Biochemist: The target is an HTH cro/C1-type domain-containing protein from the Bacillus cereus group.

Target sequence: MEKGSSRFRRDTWMKLIALGGSEDEFEVAYARVIGTLVRYRIEKELTQSELAERSGLSVTTISNIESLHSVPSLKNYLKYVRGLDVEFGFRKRG

Starting antibody Fv, with each chain numbered sequentially: VH: DVQLQESGPGLVKPSQSLSLTCSVTGYSNSRYTLESWIRQFPGNKLEWMGYINYKGGTLFNPSLKSRFSITRDTSKNQFFLKLNSVTTEDTATYYCTRLAVVLPDKTFWGQGTSVTVSS VL: DIQLTQTTSSLSASLGDRVTISCRASQDVYNDLNWYQQKPDGTVKLLIYYAKHLASGVPSRFTASGSGRDYSLAISNLEQEDIATYFCQQDSSLSWTFGGGTKLEIK

Predicted complex (target, then binder):
């Protein structure tokens, strides 16, 4: 269960693109990733505090990630994703 | 805390221009937030007018004619609505808003300012 | 544009009652449906986001449900402070649209 319109808030990410707000395509892509993960947390009915407990991260760290205030280390990103029970993987281009 | 406050004239004559200011306190301009104007007509109908982003990029309600503009002054943490050639149909309460693009529960509204268009 | 219809424009109820307000979208909004409370003084407050989730500081007597095109807001154990107009709003497209509102009065 990984692809579907309900997994991605199309209009949130499209607003960033449509408004031409960033010349940095990677910042837009990053905001899309975090926005998707925030949606998963909300759909699971988890608070930031509960996710912090599940992830082994501070509530402040969760809040900074989700507000896009800071970009976490890869290790902290993996803890965050793990706390959401989301699988992270790679696919080789074909 | 984010606070928004609208200001401008309460009465405007037909064919004149309406200019409104929204002053934002408690938060600085960010690439991950959007500001907007919403108006409420007599009879309670709400109409979203458009967005403005941190760089001044805009997206307007496609059902509205190009009679207005949304601009900003980031040095003063303000954004503006200018509506040209007003008619009595532009009589409404005007609200400014601010939302976080990835946090859906972080949407803030001003208190609203009443504008009457009358001769 | 996505149209939102609140068929009940006005609703009268007693303190302690439970009321339900409906909102129907012209197309699927994928749970990007919010509920707002507008007090008589014009103050607007987010109550519900993503179809069912309570905004911060909103009493638990407010609940919401729905999916697809059909959404509802329920208010149980009505209190005097609940006198307001309630709007649904969609954020599924690039533009916001709002329902026509339902005015709640306490008799």
């Amino acid at each position: 269960m990984e692809k579907g319109s309900s997994r991605f808030r199309r209009d949130t990410w499209m607003k960033l693109i449509a408004l031409g707000g960033s010349e940095d395509e990677f910042e837009v892509a990053y905001a899309r990733v975090i926005g998707t993960l925030v949606r998963y947390r909300i759909e699971k009915e988890l608070t930031q505090s509960e996710l912090a407990e599940r992830s082994g991260l501070s509530v402040t760290t969760i809040s900074n990630i989700e507000s896009l205030h800071s970009v976490p280390s890869l290790k902290n990103y993996l803890k965050y994703v793990r706390g959401l029970d989301v699988e992270f993987g790679f696919r080789k281009r074909g | 805390d984010v606070q928004l406050q609208e200001s401008g004239p309460g009465l405007v004559k037909p064919s004149q221009s309406l200019s409104l200011t929204c002053s934002v306190t408690g938060y600085s301009n960010s690439r991950y937030t959007l500001e907007s104007w919403i108006r409420q007509f007599p009879g309670n109908k709400l109409e979203w007018m458009g967005y403005i982003n941190y760089k001044g990029g805009t997206l307007f309600n496609p059902s509205l004619k190009s009679r207005f503009s949304i601009t900003r002054d980031t040095s003063k943490n303000q954004f503006f609505l200018k509506l040209n050639s007003v008619t009595t149909e532009d009589t409404a309460t005007y609200y400014c808003t601010r939302l976080a693009v990835v946090l859906p529960d972080k949407t803030f509204w001003g208190q609203g300012t009443s504008v009457t268009v009358s001769s | 544009d996505i149209q939102l219809t609140q068929t009940t424009s006005s609703l009268s109820a007693s303190l302690g009652d439970r009321v339900t307000i409906s909102c129907r979208a012209s197309q699927d909004v994928y749970n990007d449906l919010n509920w707002y409370q507008q007090k008589p003084d014009g103050t607007v407050k987010l109550l519900i986001y993503y179809a069912k989730h309570l905004a911060s500081g909103v009493p638990s007597r407010f609940t919401a449900s729905g999916s697809g095109r059909d959404y509802s807001l329920a208010i149980s154990n009505l209190e005097q402070e609940d006198i307001a107009t309630y709007f649904c709003q969609q954020d599924s497209s690039l533009s916001w649209t709002f329902g026509g509102g339902t005015k709640l009065e306490i008799k």

Structural biologist: Every structure and every shift in binding here comes from computation, not measurement.

Biochemist: The first trial is V to T at position 102 of VH, in CDR-H3. How does it fare against the starting design?

Structural biologist: It is predicted to fare better. Valine lies against target G35 and L68. Threonine, similar in shape but carrying a hydroxyl, keeps L68 and hydrogen-bonds to the backbone of target E66. That bond plausibly outweighs the losses elsewhere, including VH K55's salt bridge to target E23. This variant becomes the incumbent.

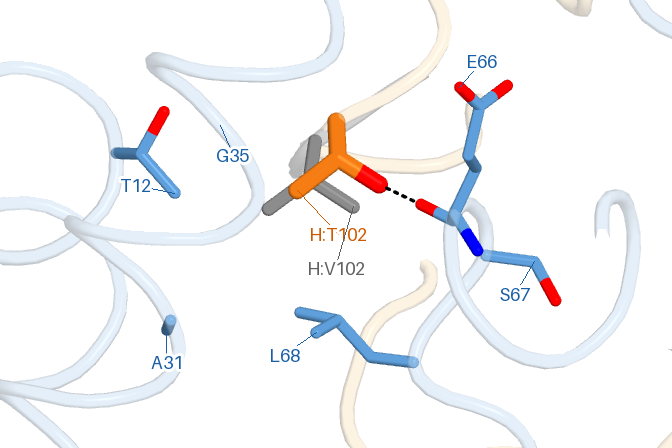
VH V to T at position 102 near target G35, E66 and L68, with the old side chain gray, the new one orange and target residues blue. These views use one predicted model apiece and draw its polar contacts as dashes; the text counts only contacts that most of the models share.

Biochemist: Next come A to H at VH position 100 and S to W at VL position 92. Stronger or weaker than the incumbent?

Structural biologist: Stronger, by prediction. VH A100 has no steady contact, whereas histidine reaches target S67 and hydrogen-bonds to its backbone. In CDR-L3, serine only grazes target D11, while tryptophan rests against target R10. Larger side chains seem to fill unused space, but the pose also shifts, so neither change gets sole credit. Both carry forward.

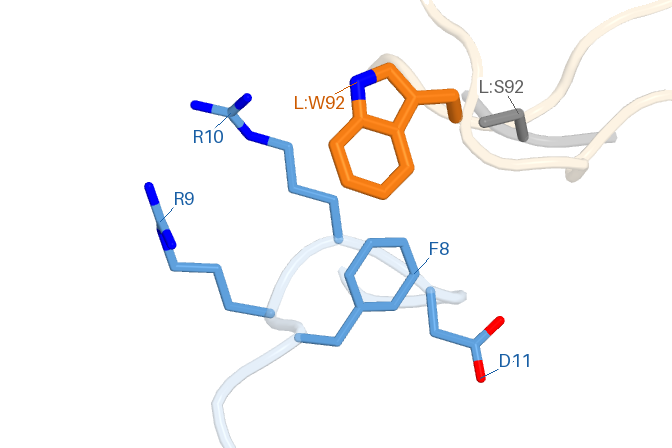
VL S to W at position 92, with target F8, R9, R10 and D11.

Biochemist: Suppose I say that L to A at VH position 99, with D to T at VL position 91, impairs recognition. True?

Structural biologist: Not true; predicted recognition stays about steady. Neither residue at VH 99 makes a lasting contact. VL D91 gives up its salt bridge to target K15, and threonine supplies no steady replacement, which suggests that charge pair is dispensable. The incumbent stays.

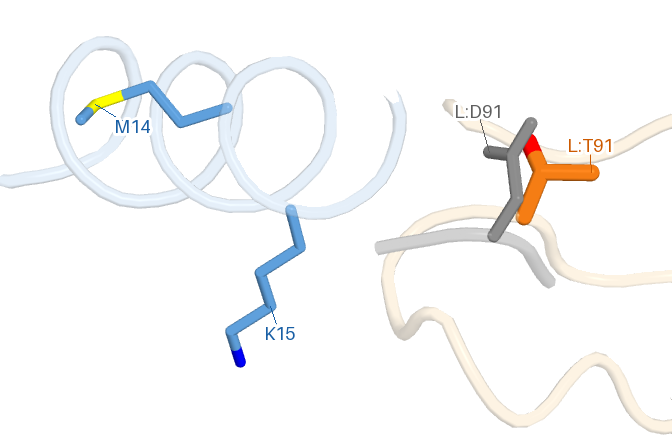
VL D to T at position 91, with target M14 and K15.

Biochemist: Do N to S at VH position 29 and L to W at VL position 94 damage the interface?

Structural biologist: No, binding is expected to hold. VH 29, in CDR-H1, has no stable contact either way. VL L94 sits against target W13 and M14, while tryptophan merely brushes target T12. The contacts don't explain why that costs so little. Neither change is kept.

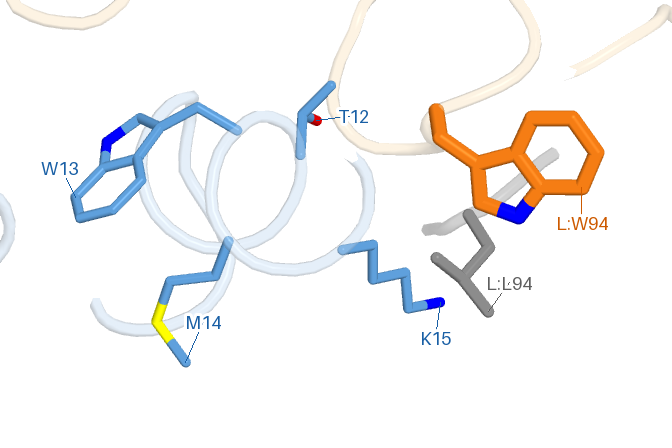
VL L to W at position 94, with target T12, W13, M14 and K15.

Biochemist: Up, down or flat for L to D at VH position 103 with Y to D at VL position 49?

Structural biologist: Sharply down in the prediction, with no reliable docking arrangement. In the incumbent, VH L103 lies against target E66 and S67, and the framework residue VL Y49 covers target I42. Aspartates would put negative charge beside a glutamate and a hydrophobic side chain, and either could be responsible. Both are dropped.

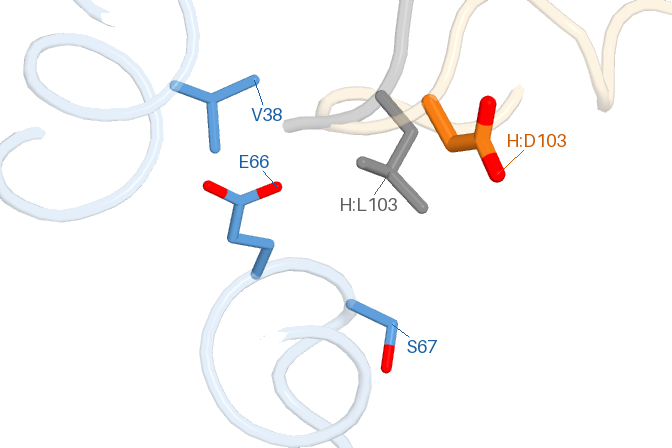
VH L to D at position 103, laid onto the earlier design's pose, with target V38, E66 and S67.

Biochemist: How does the combination of D to T at position 91 and L to W at position 94, both in VL, fare?

Structural biologist: It fares better in the model. T91 trades the salt bridge with target K15 for contact with target R10, and its backbone hydrogen-bonds to target W13. W94 also meets W13, where leucine touches both W13 and M14. Each change appeared earlier in a neutral pair, so they may work together to seat CDR-L3 around the target's tryptophan. This is the new incumbent.

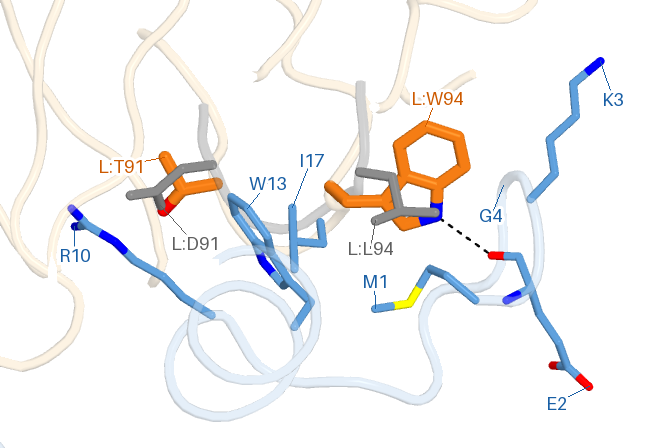
VL D to T at position 91 and L to W at position 94, with target residues including R10, W13 and I17.

Biochemist: Is the variant with H to L at VH position 100 and W to S at VL position 92 stronger or weaker?

Structural biologist: Much weaker, as computed. Leucine still touches target S67, but its side chain cannot make histidine's hydrogen bond. VL W92 now lies against target R9 and bonds through its backbone to target W13, whereas serine scarcely reaches either. Both losses could matter, and the incumbent stands.

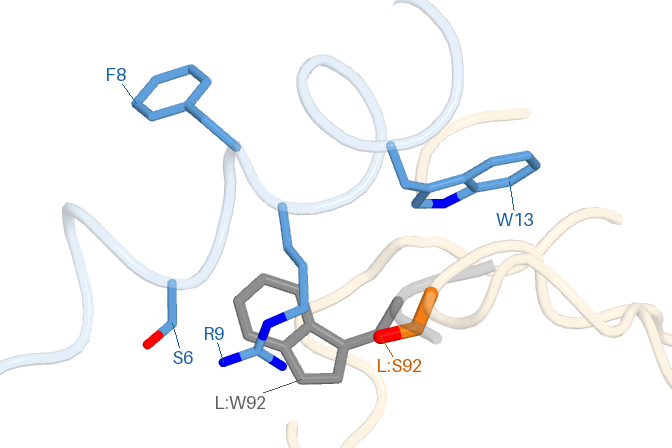
VL W to S at position 92, with target S6, F8, R9 and W13.

Biochemist: Y to E at VH position 32, with Y to D at VL position 50, would impair recognition. True?

Structural biologist: True; predicted recognition suffers badly, and no trustworthy pose emerges. VH Y32 nestles against target L19 and L68 and hydrogen-bonds to target E27, which would probably repel a glutamate. VL Y50, in CDR-L2, covers target R39 and I42. Aspartate might pair with the arginine, but lacks the ring's broad surface. Neither is adopted.

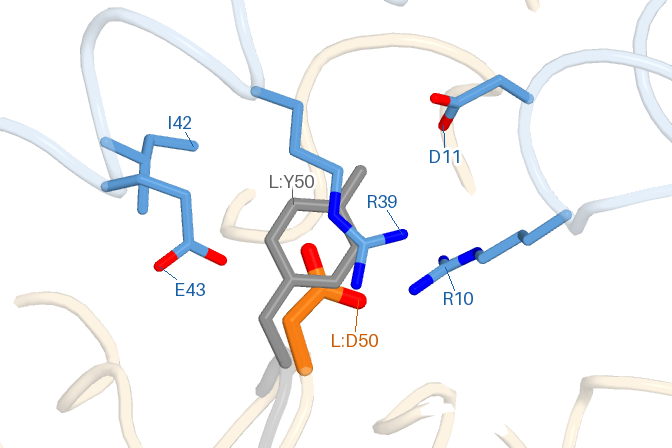
VL Y to D at position 50, laid onto the earlier design's pose, with target residues including R39, I42 and E43.

Biochemist: Would Y to W at VH position 32 and D to E at VL position 32 damage the interface?

Structural biologist: Yes, predicted binding suffers. Tryptophan keeps target L19 and L68 and adds A31, but loses the hydrogen bond to E27. In CDR-L1, aspartate forms a salt bridge with target R39, while the longer glutamate finds no steady partner. Ring character and charge are preserved, so polar geometry may be the problem. The incumbent remains.

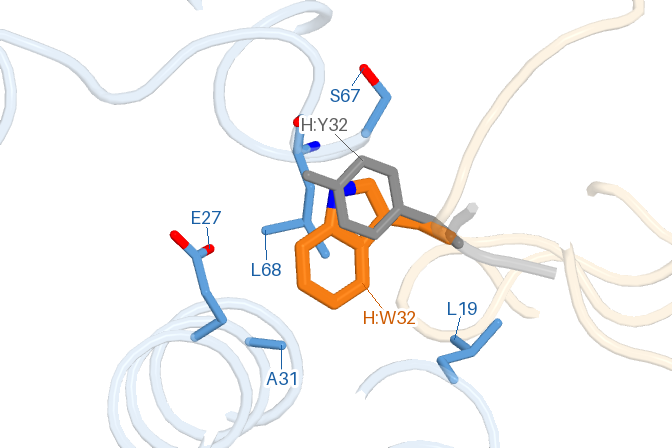
VH Y to W at position 32, with target L19, E27, A31, S67 and L68.

Biochemist: T to Q at VL position 91, alone: up, down or flat?

Structural biologist: Down, the model says. Glutamine loses threonine's contact with target R10 and the backbone bond to target W13, which it only skims. VL W96 also leaves W13. New interactions, VH K55 with target E23 and VL Y50 with target E43, apparently don't compensate. Compact threonine seems to fit this loop better, and it stays.

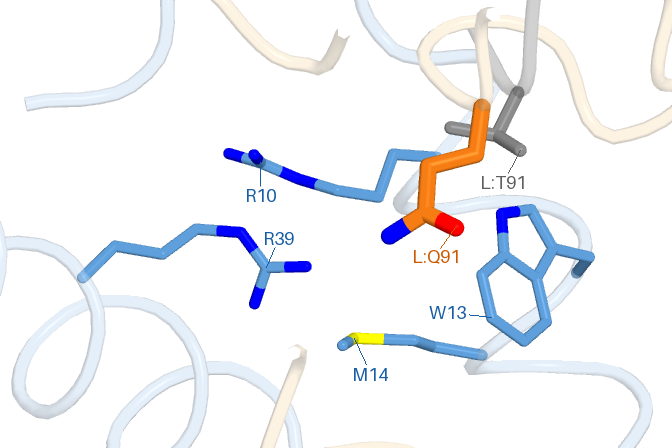
VL T to Q at position 91, with target R10, W13, M14 and R39.

Biochemist: How do Y to F at position 27 and R to K at position 31, both in VH, fare against the incumbent?

Structural biologist: About equally, by prediction. Neither ring at VH 27 engages the target steadily. Lysine preserves arginine's salt bridge to target E27 and also touches target L19, so either positive side chain appears to serve. The incumbent is unchanged.

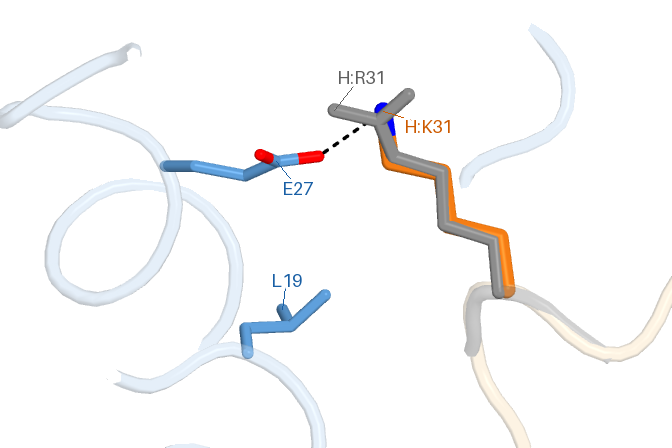
VH R to K at position 31, with target L19 and E27.

Biochemist: Take Y to D at position 32 and Y to W at position 54, both in VH. Stronger or weaker?

Structural biologist: Far weaker, computationally. Aspartate abandons target L19, L68 and E27, touching S67 instead. In CDR-H2, tryptophan loses tyrosine's contact with target L19. VH R31's salt bridge to target E27 and VH V101's backbone bond to target K15 disappear too, suggesting a disturbance beyond the changed sites. Both changes are discarded.

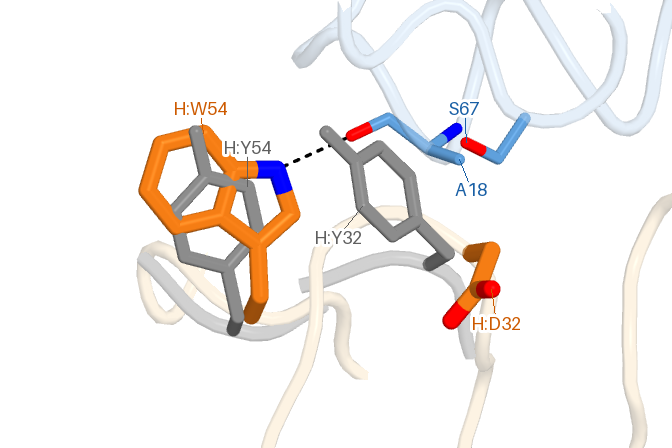
VH Y to D at position 32 and Y to W at position 54, with the old binder laid onto the new pose and target A18 and S67 drawn.

Biochemist: Is it true that L to R at VH position 103, with Y to F at VL position 50, impairs recognition?

Structural biologist: True; predicted recognition drops steeply, leaving no dependable pose. Arginine might seem a match for target E66, but it is longer than leucine and costly to bury. Phenylalanine removes only the hydroxyl from the ring that covers target R39 and I42. I suspect the arginine more, though the pair can't be separated. The incumbent holds.

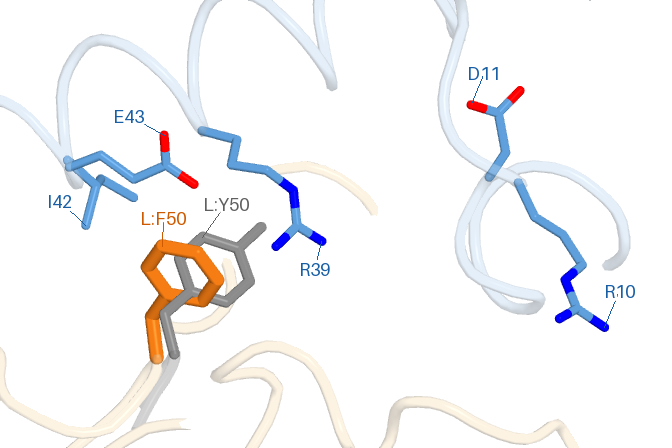
VL Y to F at position 50, with target residues including R39, I42 and E43.

Biochemist: Do P to Y at VH position 104 and Y to L at VL position 49 hurt the interface?

Structural biologist: No, modelled binding stays about level. Proline touches only target I42. Tyrosine extends across target M14, G35, V38, R39 and I42, hydrogen-bonding to D11, K15 and the G35 backbone. VL L49 maintains the contact with I42. Losing VL W92's backbone bond to target W13 may offset the gains, but the contacts don't settle it. Neither change carries forward.

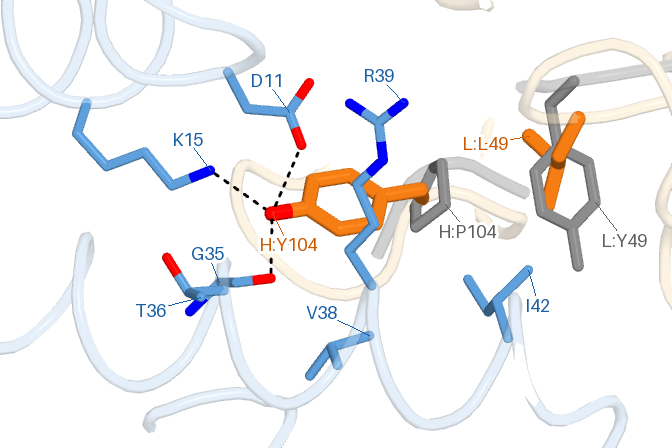
VH P to Y at position 104 and VL Y to L at position 49, with target residues including D11, K15, G35 and I42.

Biochemist: Up, down or flat for the reversal, T to V at VH position 102?

Structural biologist: Down, in the prediction. Valine keeps target I34, G35 and L68 and adds V38, but cannot hydrogen-bond to the E66 backbone. Even a new salt bridge between VL D32 and target R10 doesn't rescue it. With the first trial, this points to the hydroxyl as the useful feature. Threonine stays.

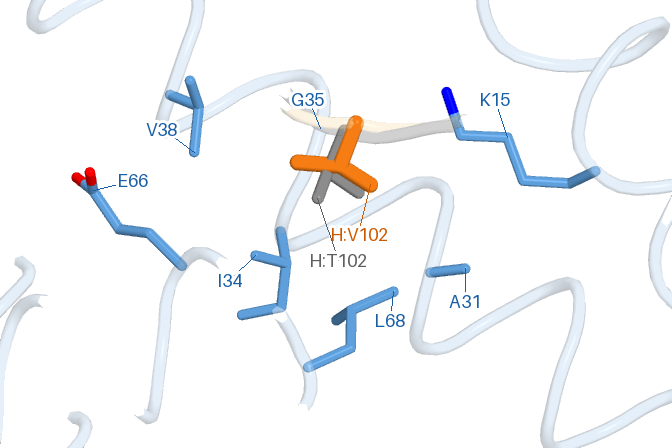
VH T to V at position 102, with target residues including I34, G35, V38, E66 and L68.

Biochemist: How does the variant with N to Q at VH position 53 and Y to H at VL position 49 fare?

Structural biologist: It is predicted to fare far worse. Asparagine hydrogen-bonds to the backbone of target I17; the longer glutamine bonds to target L19 and G20 instead. VH L34, Y51 and V101 lose contact with target A18, W13 and M14 respectively, as though displaced. Meanwhile, VL H49 leaves target I42. Either change could be the cause, and neither is kept.

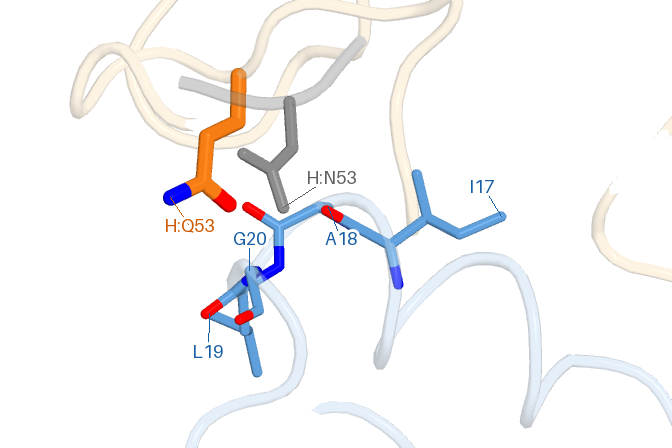
VH N to Q at position 53, with target I17, A18, L19 and G20.

Biochemist: Which design is best overall?

Structural biologist: The one from the sixth trial, with VH H100 and T102 and VL T91, W92 and W94. Its interface is confidently modelled, and its predicted binding is far better than the starting design's.

Final sequence: VH: DVQLQESGPGLVKPSQSLSLTCSVTGYSNSRYTLESWIRQFPGNKLEWMGYINYKGGTLFNPSLKSRFSITRDTSKNQFFLKLNSVTTEDTATYYCTRLHVTLPDKTFWGQGTSVTVSS VL: DIQLTQTTSSLSASLGDRVTISCRASQDVYNDLNWYQQKPDGTVKLLIYYAKHLASGVPSRFTASGSGRDYSLAISNLEQEDIATYFCQQTWSWSWTFGGGTKLEIK

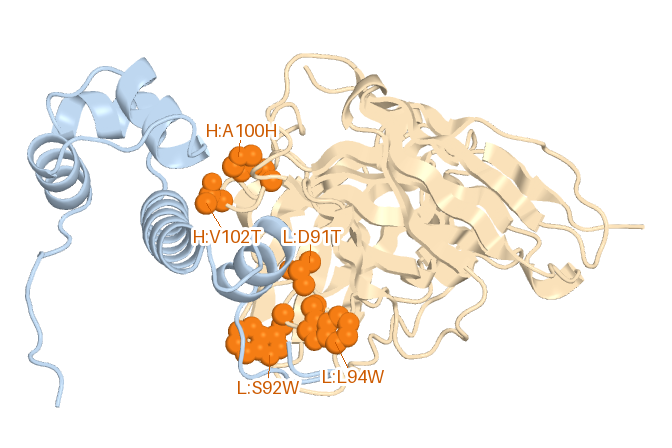
The whole final complex, with the target pale blue, the binder pale orange and side chains differing from the start as orange spheres.

Biochemist: What does this target want from a binder?

Structural biologist: The predictions favor hydrogen bonds to the target's backbone, surrounded by nonpolar contact. In CDR-H3, that means threonine at 102 for target E66, histidine at 100 for S67, and leucine alongside at 103. In CDR-L3, they favor compact threonine at 91 and tryptophans at 92 and 94, gathered around target R9, R10 and W13. The clearest evidence is for the threonines, each tested alone.

Elsewhere, they favor tyrosine at VH 32 for target L19, L68 and E27, a positive charge at VH 31, and asparagine at VH 53. Target R39 and I42 suit VL D32 and Y50, with tyrosine or leucine at VL 49.

They disfavor lengthening the polar residue at VL 91 and, judging from paired changes, at VL 32 and VH 53. Those pairs also warn against charge at VH 103 and acids in place of the interface tyrosines. Extra contacts alone do not ensure better predicted binding.